# Mutating a nanobody against isoprenyl transferase

The starting design is a nanobody whose three binding loops (CDRs) rest on a mostly helical patch of isoprenyl transferase, where arginines mingle with hydrophobic side chains.

Target: MPTETSESTQPTIDPKDLPSAQRPRHIAIIMDGNGRWAEAQGLPRIFGHRNGIRSVRAVVEEGCRIGLGQLTLYCFSSENWKRPQRELRFLFRLLRHFLIVERSELMEQNVRLTMIGRREGLPEDVLVEYDRTAAMTAGNSGMTLCLAVNYGARAEIAEAARRLARDAVAGVIDPGSVDEAAFSSYLSTAGMPDPDLLIRTAGEMRLSNYLLWQVSYAELHVTEVLWPDFRAEHLRRAVLDYARRPRKFGGLPGRSPTEGAV

Starting nanobody: QVQLVESGGGLVQAGGSLRLSCAASGLSLDINVNGWFRQAPGKEREFVAAINLLDDTYYADSVKGRFTISRDNSKNTQYLQMNSLKPEDTAVYYCAAGDSTRPRLIGGYDYWGQGTQVTVSS

The predicted pose of the binder on its target:
């Protein structure tokens, strides 16, 4: 059975009208399919990246509308450094462009901008514009927009382990007392809620070194839609799909929280 | 709102040079295809030059080797350097920007300047 079934007889509920317990608080997205989209149009691959900005704008707007707490977008993986230099230059032009042109809309929507990933190796003009937009939006209390730039989960975990080891040697922490919460406090996402829903576009069913620790309990939503074609309606569908899934509160699916957990 | 503003046109003797500028606001030239077109009196607007998202350049056969398109991303401005001008180059020159997949074709450009006159006297 496909995981996405047509619901021909039921009205579609607006996700903003769902009870808060049925809505994801934090959505993470792997934005895939830009190259495939461009190829299908007979276009160079970079046109897919350029057109994907419209989809980013659409999901940010819709995330705000439905009251999402955080949206995390996989903008540039640490593996992307292997791409041709001309493509890398264009990808960073796009990121810089987004940071500049979207800052007024982010302020209007009360969105707070943050970034995870390594700053080392990123162009200075991108970092300057990120810092400006992040500072401008730092006081905002609506949705958090988190950009994963030069990000790899395995490197993040290794760095967290290194920092933890240094703190243990320095006597800052007791190694015997380290638990999941303590370790999480060393990750780039310290202080952020874990994703409830991970969306991947373009039909691929894999994590691609994205938020490996943080997505441990996330529901997965894979759609065949290519990222440049992804719109508010697709985000709403993913949220409604999430809302229909059984919730576990330490027990079997379909059990009330007041029942005994097994 | 997007605006493209040409400058640098004027009267020049055959064999001379001019540099046209096109300053953009409301749109980043370095993530768009940028082009120059020209229209002589009584003729259709025709392709002159373009620069794409990867900085590849394109020229009409009539100007190849004489004209050079370039872009200064820090100033959000594109340029057309016109050397060895001929009376046949006399026209109103328009800058354009868009997401054109075929940079030689007028229909692929969404934004246009108002034009600047170039007159080449013999």
């Amino acid at each position: 059975m496909p995981t996405e079934t047509s619901e021909s007889t039921q009205p579609t509920i607006d996700p903003k009208d769902l009870p808060s317990a049925q809505r994801p608080r934090h959505i993470a997205i792997i934005m895939d399919g830009n190259g495939r989209w461009a190829e299908a149009q007979g276009l160079p691959r970079i046109f897919g990246h350029r057109n994907g900005i419209r989809s980013v704008r659409a999901v940010v707007e819709e995330g705000c509308r439905i009251g999402l707490g955080q949206l995390t977008l996989y903008c540039f993986s640490s593996e992307n450094w292997k791409r041709p230099q001309r493509e890398l230059r264009f990808l960073f032009r796009l990121l810089r462009h987004f940071l500049i042109v979207e800052r007024s809309e982010l302020m209007e929507q009360n969105v707070r901008l943050t970034m995870i990933g390594r700053r080392e190796g990123l162009p200075e003009d991108v970092l300057v514009e990120y810092d400006r937009t992040a500072a401008m939006t730092a006081g905002n209390s609506g949705m958090t927009l988190c950009l994963a730039v030069n990000y790899g989960a395995r490197a993040e975990i290794a760095e967290a382990a290194r920092r933890l080891a240094r703190d243990a040697v320095a006597g800052v922490i007791d190694p015997g007392s380290v638990d999941e919460a303590a370790f999480s406090s060393y990750l780039s996402t310290a202080g952020m809620p874990d994703p409830d829903l991970l969306i991947r576009t373009a039909g691929e069913m894999r994590l691609s070194n994205y938020l490996l620790w943080q997505v441990s309990y996330a529901e997965l939503h894979v759609t065949e839609v290519l990222w440049p074609d992804f719109r508010a309606e697709h985000l709403r569908r993913a949220v409604l799909d999430y809302a229909r899934r059984p919730r576990k509160f330490g027990g079997l699916p379909g059990r009330s929280p007041t029942e005994g957990a097994v | 709102q997007v605006q493209l503003v040409e400058s640098g046109g004027g009267l020049v003797q055959a064999g001379g040079s001019l540099r046209l500028s096109c300053a953009a606001s409301g749109l980043s030239l370095d993530i768009n295809v940028n082009g120059w077109f020209r229209q002589a009196p009584g003729k259709e607007r025709e392709f002159v030059a373009a620069i794409n998202l990867l900085d590849d350049t394109y020229y009409a056969d009539s100007v190849k080797g004489r004209f050079t398109i370039s872009r200064d991303n820090s100033k959000n401005t594109q340029y057309l350097q016109m050397n060895s001008l001929k009376p046949e180059d006399t026209a109103v020159y328009y800058c354009a920007a868009g997401d054109s997949t075929r940079p030689r074709l007028i229909g692929g450009y969404d934004y246009w300047g108002q034009g600047t006159q170039v007159t080449v006297s013999s």

Numbering runs sequentially along each chain and follows no antibody scheme. The binder's Ile31 and Leu53 lie against a surface that includes the target's Ile46, Phe47, Phe90 and Leu94, while its Asp55, Asp56 and Asp99 pair with target arginines. Every structure, and every verdict on binding, is computed rather than measured. Each mutant is made from the best design so far, called the parent.

## I31V/N32E/L53Y

In CDR1, Ile31 touches the target's Phe90, Arg93, Leu94 and His97, and Asn32 hydrogen-bonds to its Arg50. In CDR2, Leu53 meets target Ile46, Phe47, Arg50 and Phe90. How does this mutant compare with the parent?

It probably underperforms. Its placement is uncertain, so the cause is a guess: valine may underfill one site, or tyrosine crowd another.

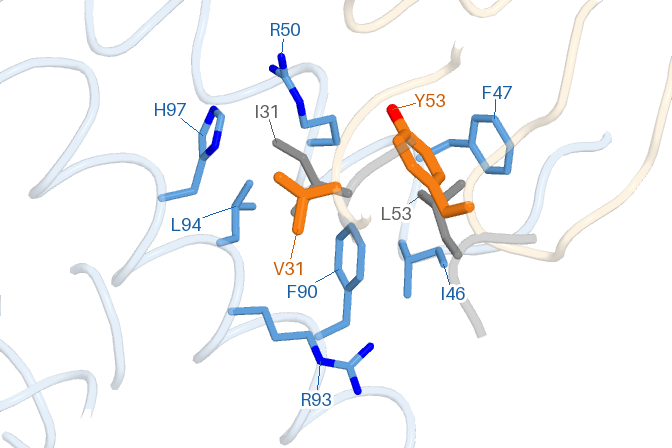
I31V and L53Y near target Phe47, Phe90 and Leu94, with old side chains gray, new ones orange and target residues blue. Here and below, any dashes link polar atoms that lie close in one sampled model; the text counts only contacts that most of the models share.

## L53M/D99S

Leu53 sits on the hydrophobic patch, and Asp99 in CDR3 forms salt bridges with target Arg50 and Arg54. Does replacing both help or harm binding?

Neither, really, by prediction, and the parent stays. Met53 keeps leucine's contacts, while Ser99 only grazes target Phe47 and Arg50. Either the salt bridges are worth little, or methionine offsets their loss.

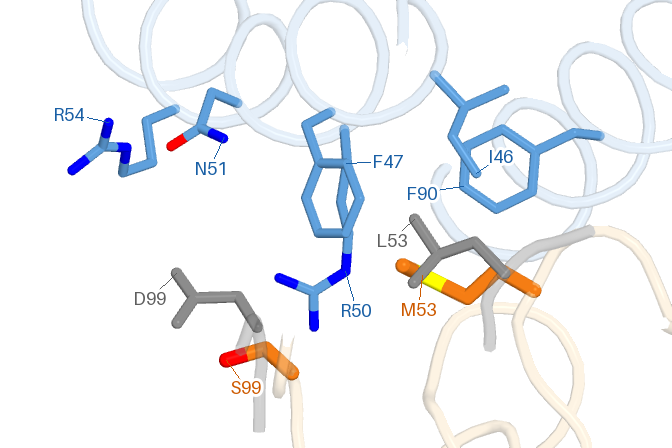
L53M and D99S beside target Phe47, Arg50, Arg54 and Phe90.

## D30E/D56E/D99S

The binder's Asp30 rests against target Arg93, Asp56 pairs with target Arg86, and Asp99 with target Arg50 and Arg54. Would this mutant bind more tightly or more loosely?

More loosely, the prediction says, and no reliable pose emerges. D99S was tolerated alongside L53M, so suspicion falls on the glutamates, which keep the charge but may carry it too far out.

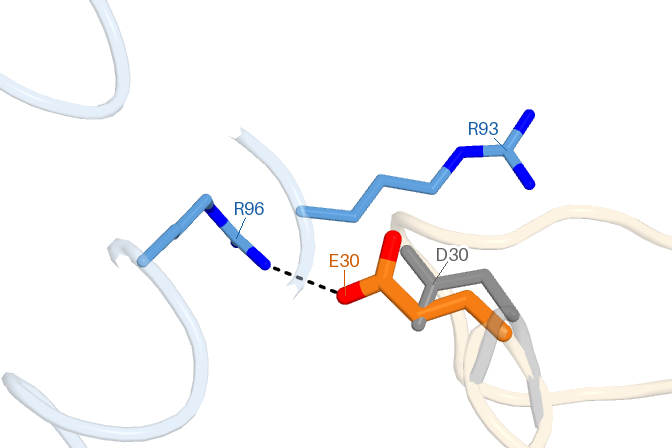
D30E near target Arg93 and Arg96.

## D30Q/N32K/L54Y

Binder Asp30 and Asn32 contact target Arg93 and Arg50 respectively, and Leu54 in CDR2 leans on target Ile46 and Arg86. How does changing all three affect the design?

It probably falls far below the parent, and cannot be placed with confidence. Lysine may be repelled by target Arg50, and tyrosine may be too bulky, but neither is tested alone.

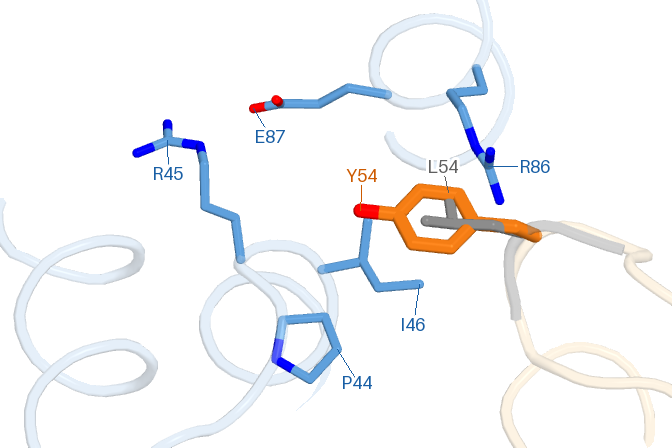
L54Y beside target Ile46, Arg86 and Glu87.

## I31E/V33Y/D99Q

The binder's Ile31 nestles against target Phe90 and Leu94, nearby Val33 brushes target Phe47, and Asp99 holds its salt bridges. Do these mutations help or harm?

They are predicted to harm binding greatly. There is no trustworthy structure to inspect, though burying a charged glutamate against hydrophobic residues is a plausible cost.

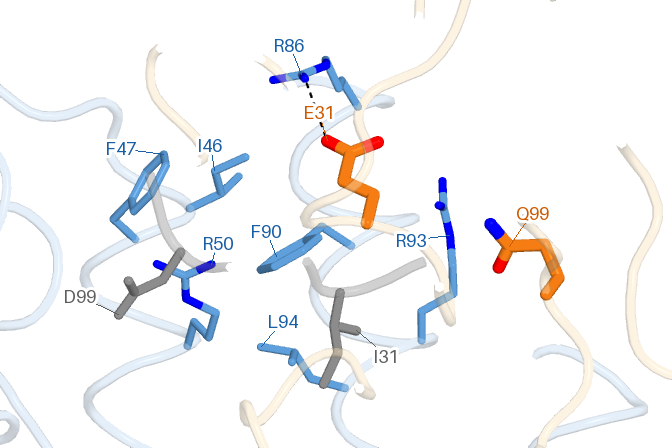
I31E and D99Q with target Phe47, Arg50, Phe90 and Leu94.

## S28T/D30G/D99S

In CDR1, Ser28 hydrogen-bonds to target His97 and Asp30 lies against target Arg93; Asp99 pairs with target Arg50 and Arg54. Is the mutant's grip tighter or looser?

Tighter, as modelled, and it becomes the parent. Thr28 keeps the hydrogen bond and adds packing against target His97, probably through its extra methyl group. Target Arg93 now hydrogen-bonds to the Gly30 backbone and meets the binder's framework residue Asn73, so removing a side chain may allow a closer fit. Ser99 makes little contact. The three mutations share the credit.

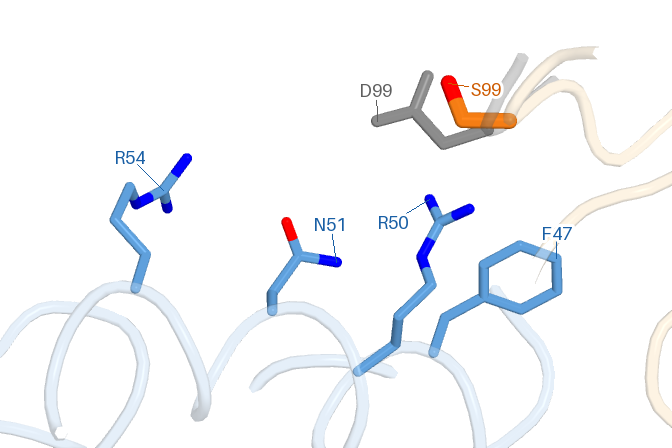
D99S near target Phe47, Arg50 and Arg54.

## T28S/G30D/Y58H

Two reversions remove Thr28 and Gly30, which hold target His97 and Arg93. Tyr58 in CDR2 has no lasting contact. How does this mutant measure up?

It probably does worse than the parent. Ser28 keeps only its hydrogen bond, Asp30 trades the backbone bond for packing, and binder Asn73 leaves target Arg93. This suggests that the CDR1 pair mattered in the previous gain.

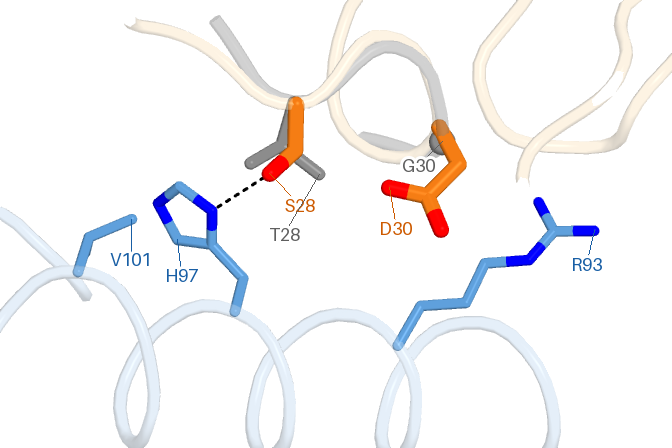
G30D and T28S beside target Arg93, His97 and Val101.

## T28I/L54V/T101V

Binder Thr28 bonds to target His97, Leu54 touches target Ile46 and Arg86, and Thr101 in CDR3 rests on target Leu43 and Phe47. Do these branched hydrophobic replacements help or harm?

They do severe harm to predicted binding, and the pose is unresolved. Isoleucine lacks threonine's hydrogen-bonding hydroxyl and valine lacks leucine's reach; either could contribute.

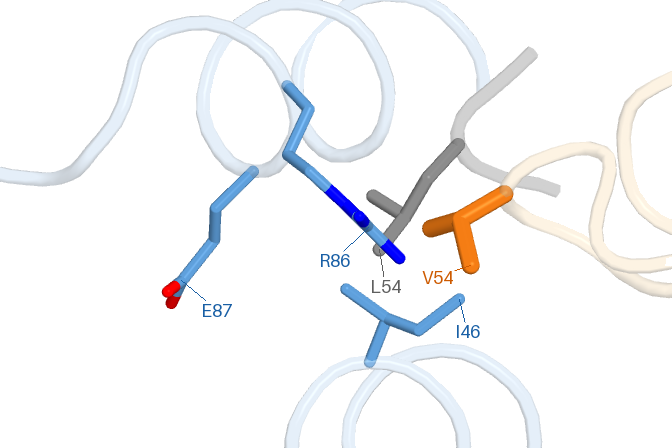
L54V near target Ile46, Arg86 and Glu87.

## N52D/L53M/Y58H

Within CDR2, Leu53 covers target Ile46, Phe47 and Phe90, while Asn52 and Tyr58 make no consistent contact. Does this mutant hold more tightly or more loosely?

It is expected to hold more tightly, and all three mutations carry forward. Met53 has the same partners as leucine, and Asp52 and His58 find no steady ones, so the contacts do not explain the gain. Methionine's flexibility, or added negative charge facing an arginine-rich surface, might help.

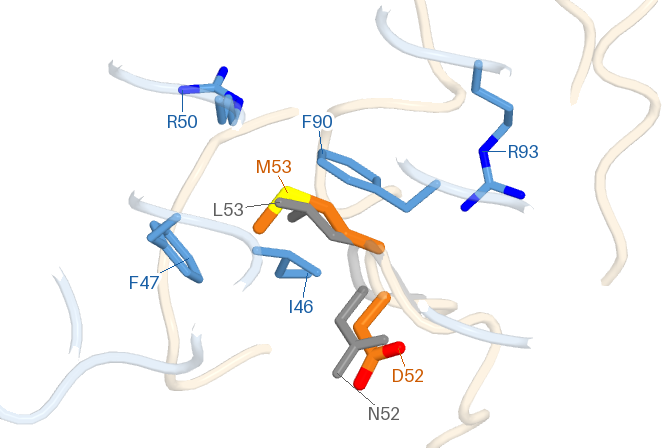
L53M and N52D with target Ile46, Phe47, Phe90 and Arg93.

## M53V/D55A

The binder's Met53 lies on the hydrophobic patch, and Asp55 forms salt bridges with target Arg89 and Arg93. How do smaller side chains fare here?

Probably far worse than the parent's. No dependable pose is found. Alanine cannot form salt bridges and valine may be too short for the patch, but the effects cannot be separated.

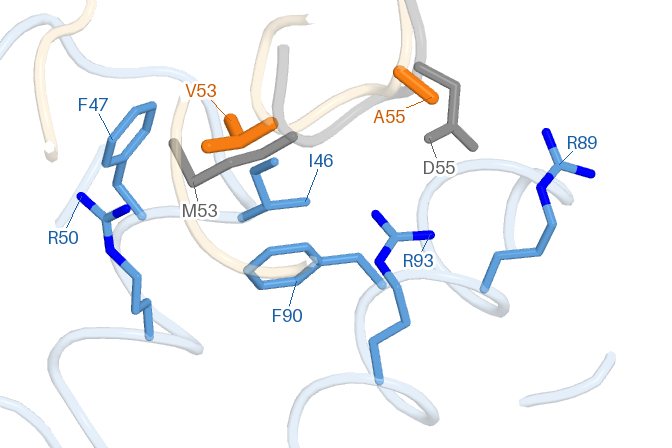
M53V and D55A beside target Phe47, Arg89, Phe90 and Arg93.

## M53E/L54K/T101I

Together, binder Met53, Leu54 and Thr101 cover the target's Ile46, Phe47, Arg86 and Phe90. Is this trio of mutations a help or a harm?

A large harm, by prediction. The nanobody sits differently: Glu53 and Lys54 have no stable partners, and Ile101 meets target Ala190 and Gly191. The new charges probably suit the original hydrophobic site poorly.

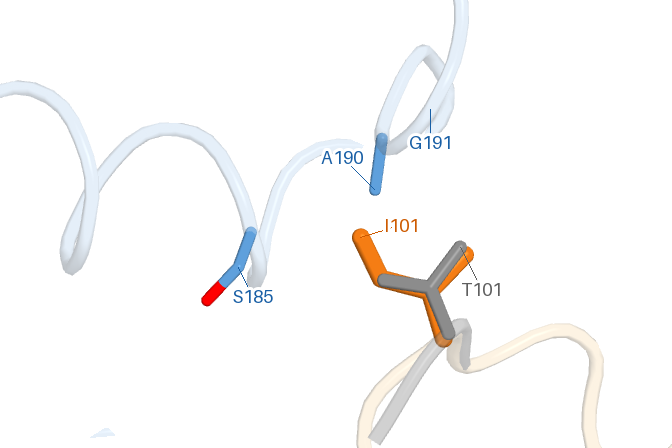
T101I near target Ala190 and Gly191, with the old binder laid onto the new pose.

## T28S/M53L

Binder Thr28 packs and hydrogen-bonds with target His97, and Met53 contacts target Ile46, Phe47 and Phe90. Would restoring the starting residues tighten or loosen binding?

Computed binding is much looser. Ser28 still touches target His97 but loses the hydrogen bond, and binder Asn73 parts from target Arg93. Leu53 keeps methionine's contacts. The visible losses point toward position 28, though they may not explain so large a drop.

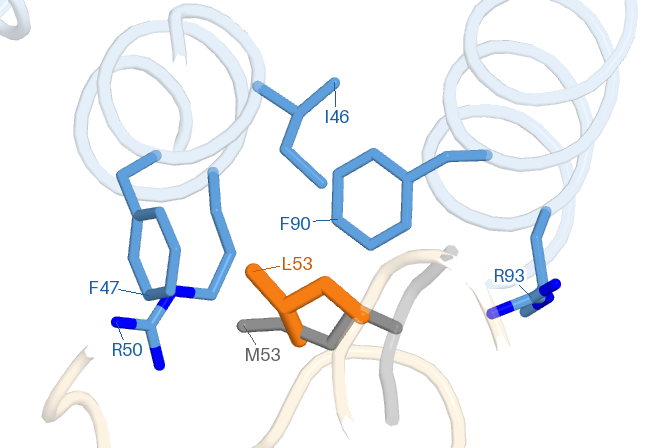
M53L among target Ile46, Phe47 and Phe90.

## S99A/T101D

In CDR3, Ser99 skims target Phe47 and Arg50, and Thr101 rests on that same phenylalanine. How does this mutant stand against the parent?

It probably outperforms the parent, and replaces it. Ala99 remains peripheral, Asp101 spreads across target Leu43, Pro44 and Phe47, and binder Met53 gains contact with target Arg50. Aspartate forms no salt bridge here, so broader packing may be the reason, although neither mutation is isolated.

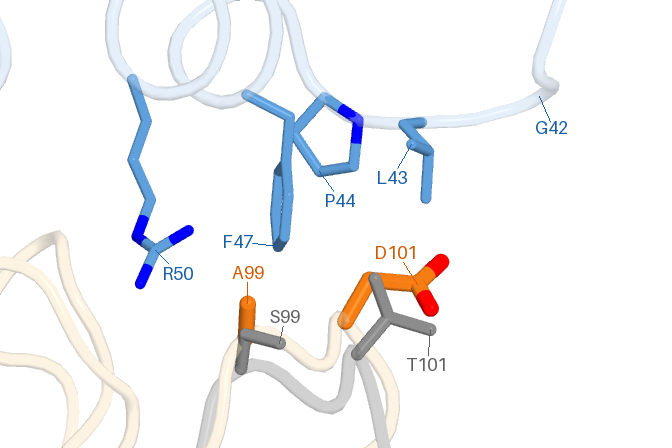
T101D and S99A beside target Leu43, Pro44, Phe47 and Arg50.

## D55N/D56T/S100D

The binder's Asp55 pairs with target Arg89 and Arg93, and Asp56 with target Arg86; Ser100 in CDR3 just reaches target Phe47. Does moving negative charge from CDR2 to CDR3 help or harm?

It is expected to harm binding badly, and leaves the pose in doubt. Losing the CDR2 salt bridges is the likeliest cause, and an aspartate elsewhere apparently cannot compensate.

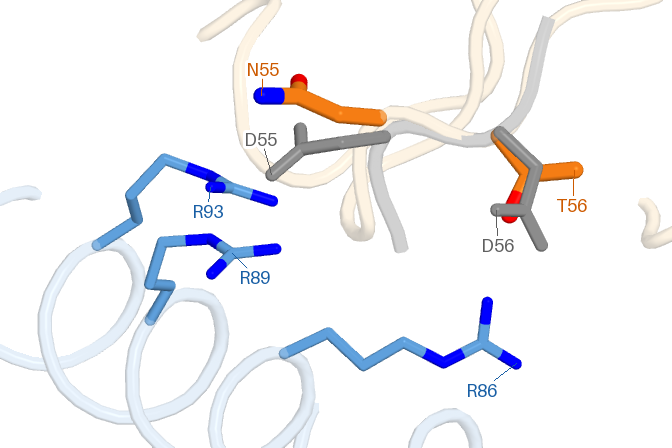
D55N and D56T near target Arg86, Arg89 and Arg93, with the mutant laid onto the parent's pose.

## I31R/S100K/D101Y

Binder Ile31 fits against target Phe90 and Leu94, Ser100 lightly touches target Phe47, and Asp101 lies along target Leu43, Pro44 and Phe47. Will larger side chains bind more tightly or more loosely?

Far more loosely, according to the prediction, with no convincing pose. The target's arginines may repel the added positive charges, and arginine is probably a poor substitute for isoleucine at a hydrophobic site.

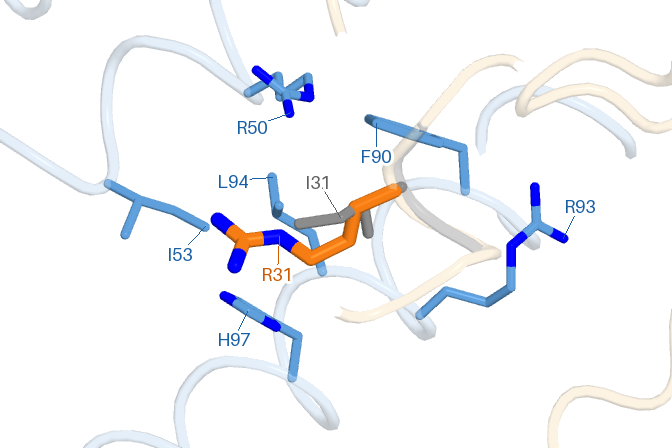
I31R near target Arg50, Phe90, Arg93 and Leu94, with the mutant laid onto the parent's pose.

## S28T/D30G/N52D/L53M/Y58H/D99A/T101D

The best design overall is the S99A/T101D mutant, which carries these seven differences from the start. It is predicted to bind far better than the starting nanobody, and its interface is modelled with confidence.

Final nanobody: QVQLVESGGGLVQAGGSLRLSCAASGLTLGINVNGWFRQAPGKEREFVAAIDMLDDTHYADSVKGRFTISRDNSKNTQYLQMNSLKPEDTAVYYCAAGASDRPRLIGGYDYWGQGTQVTVSS

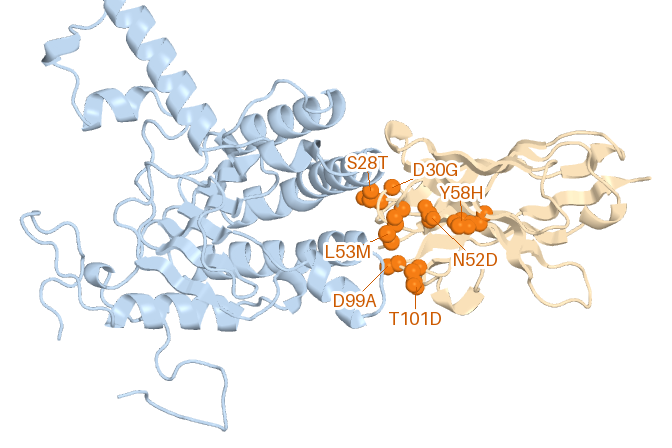
The final complex, with the target pale blue, the binder pale orange and side chains that differ from the start as orange spheres.

The predictions favor a hydrophobic center on the binder: Ile31, Met53 and Leu54, which together cover the target's Ile46, Phe47, Phe90 and Leu94. Beside it, they favor aspartates at binder positions 55 and 56 to pair with target Arg86, Arg89 and Arg93. The salt bridges from position 99 appear dispensable.

In CDR1, the favored combination is Thr28 against target His97, Gly30 offering its backbone to target Arg93, and Asn32 bonding to target Arg50. In CDR3, it is a small residue at 99, with Asp101 along target Leu43, Pro44 and Phe47.

Because the mutations come in groups, advice on single positions is an inference. With that caution, the predictions argue against charges at binder positions 31, 53 and 54, valine or tyrosine at 53 or 54, neutralizing Asp55 and Asp56, and bringing lysine or arginine toward this already positive surface.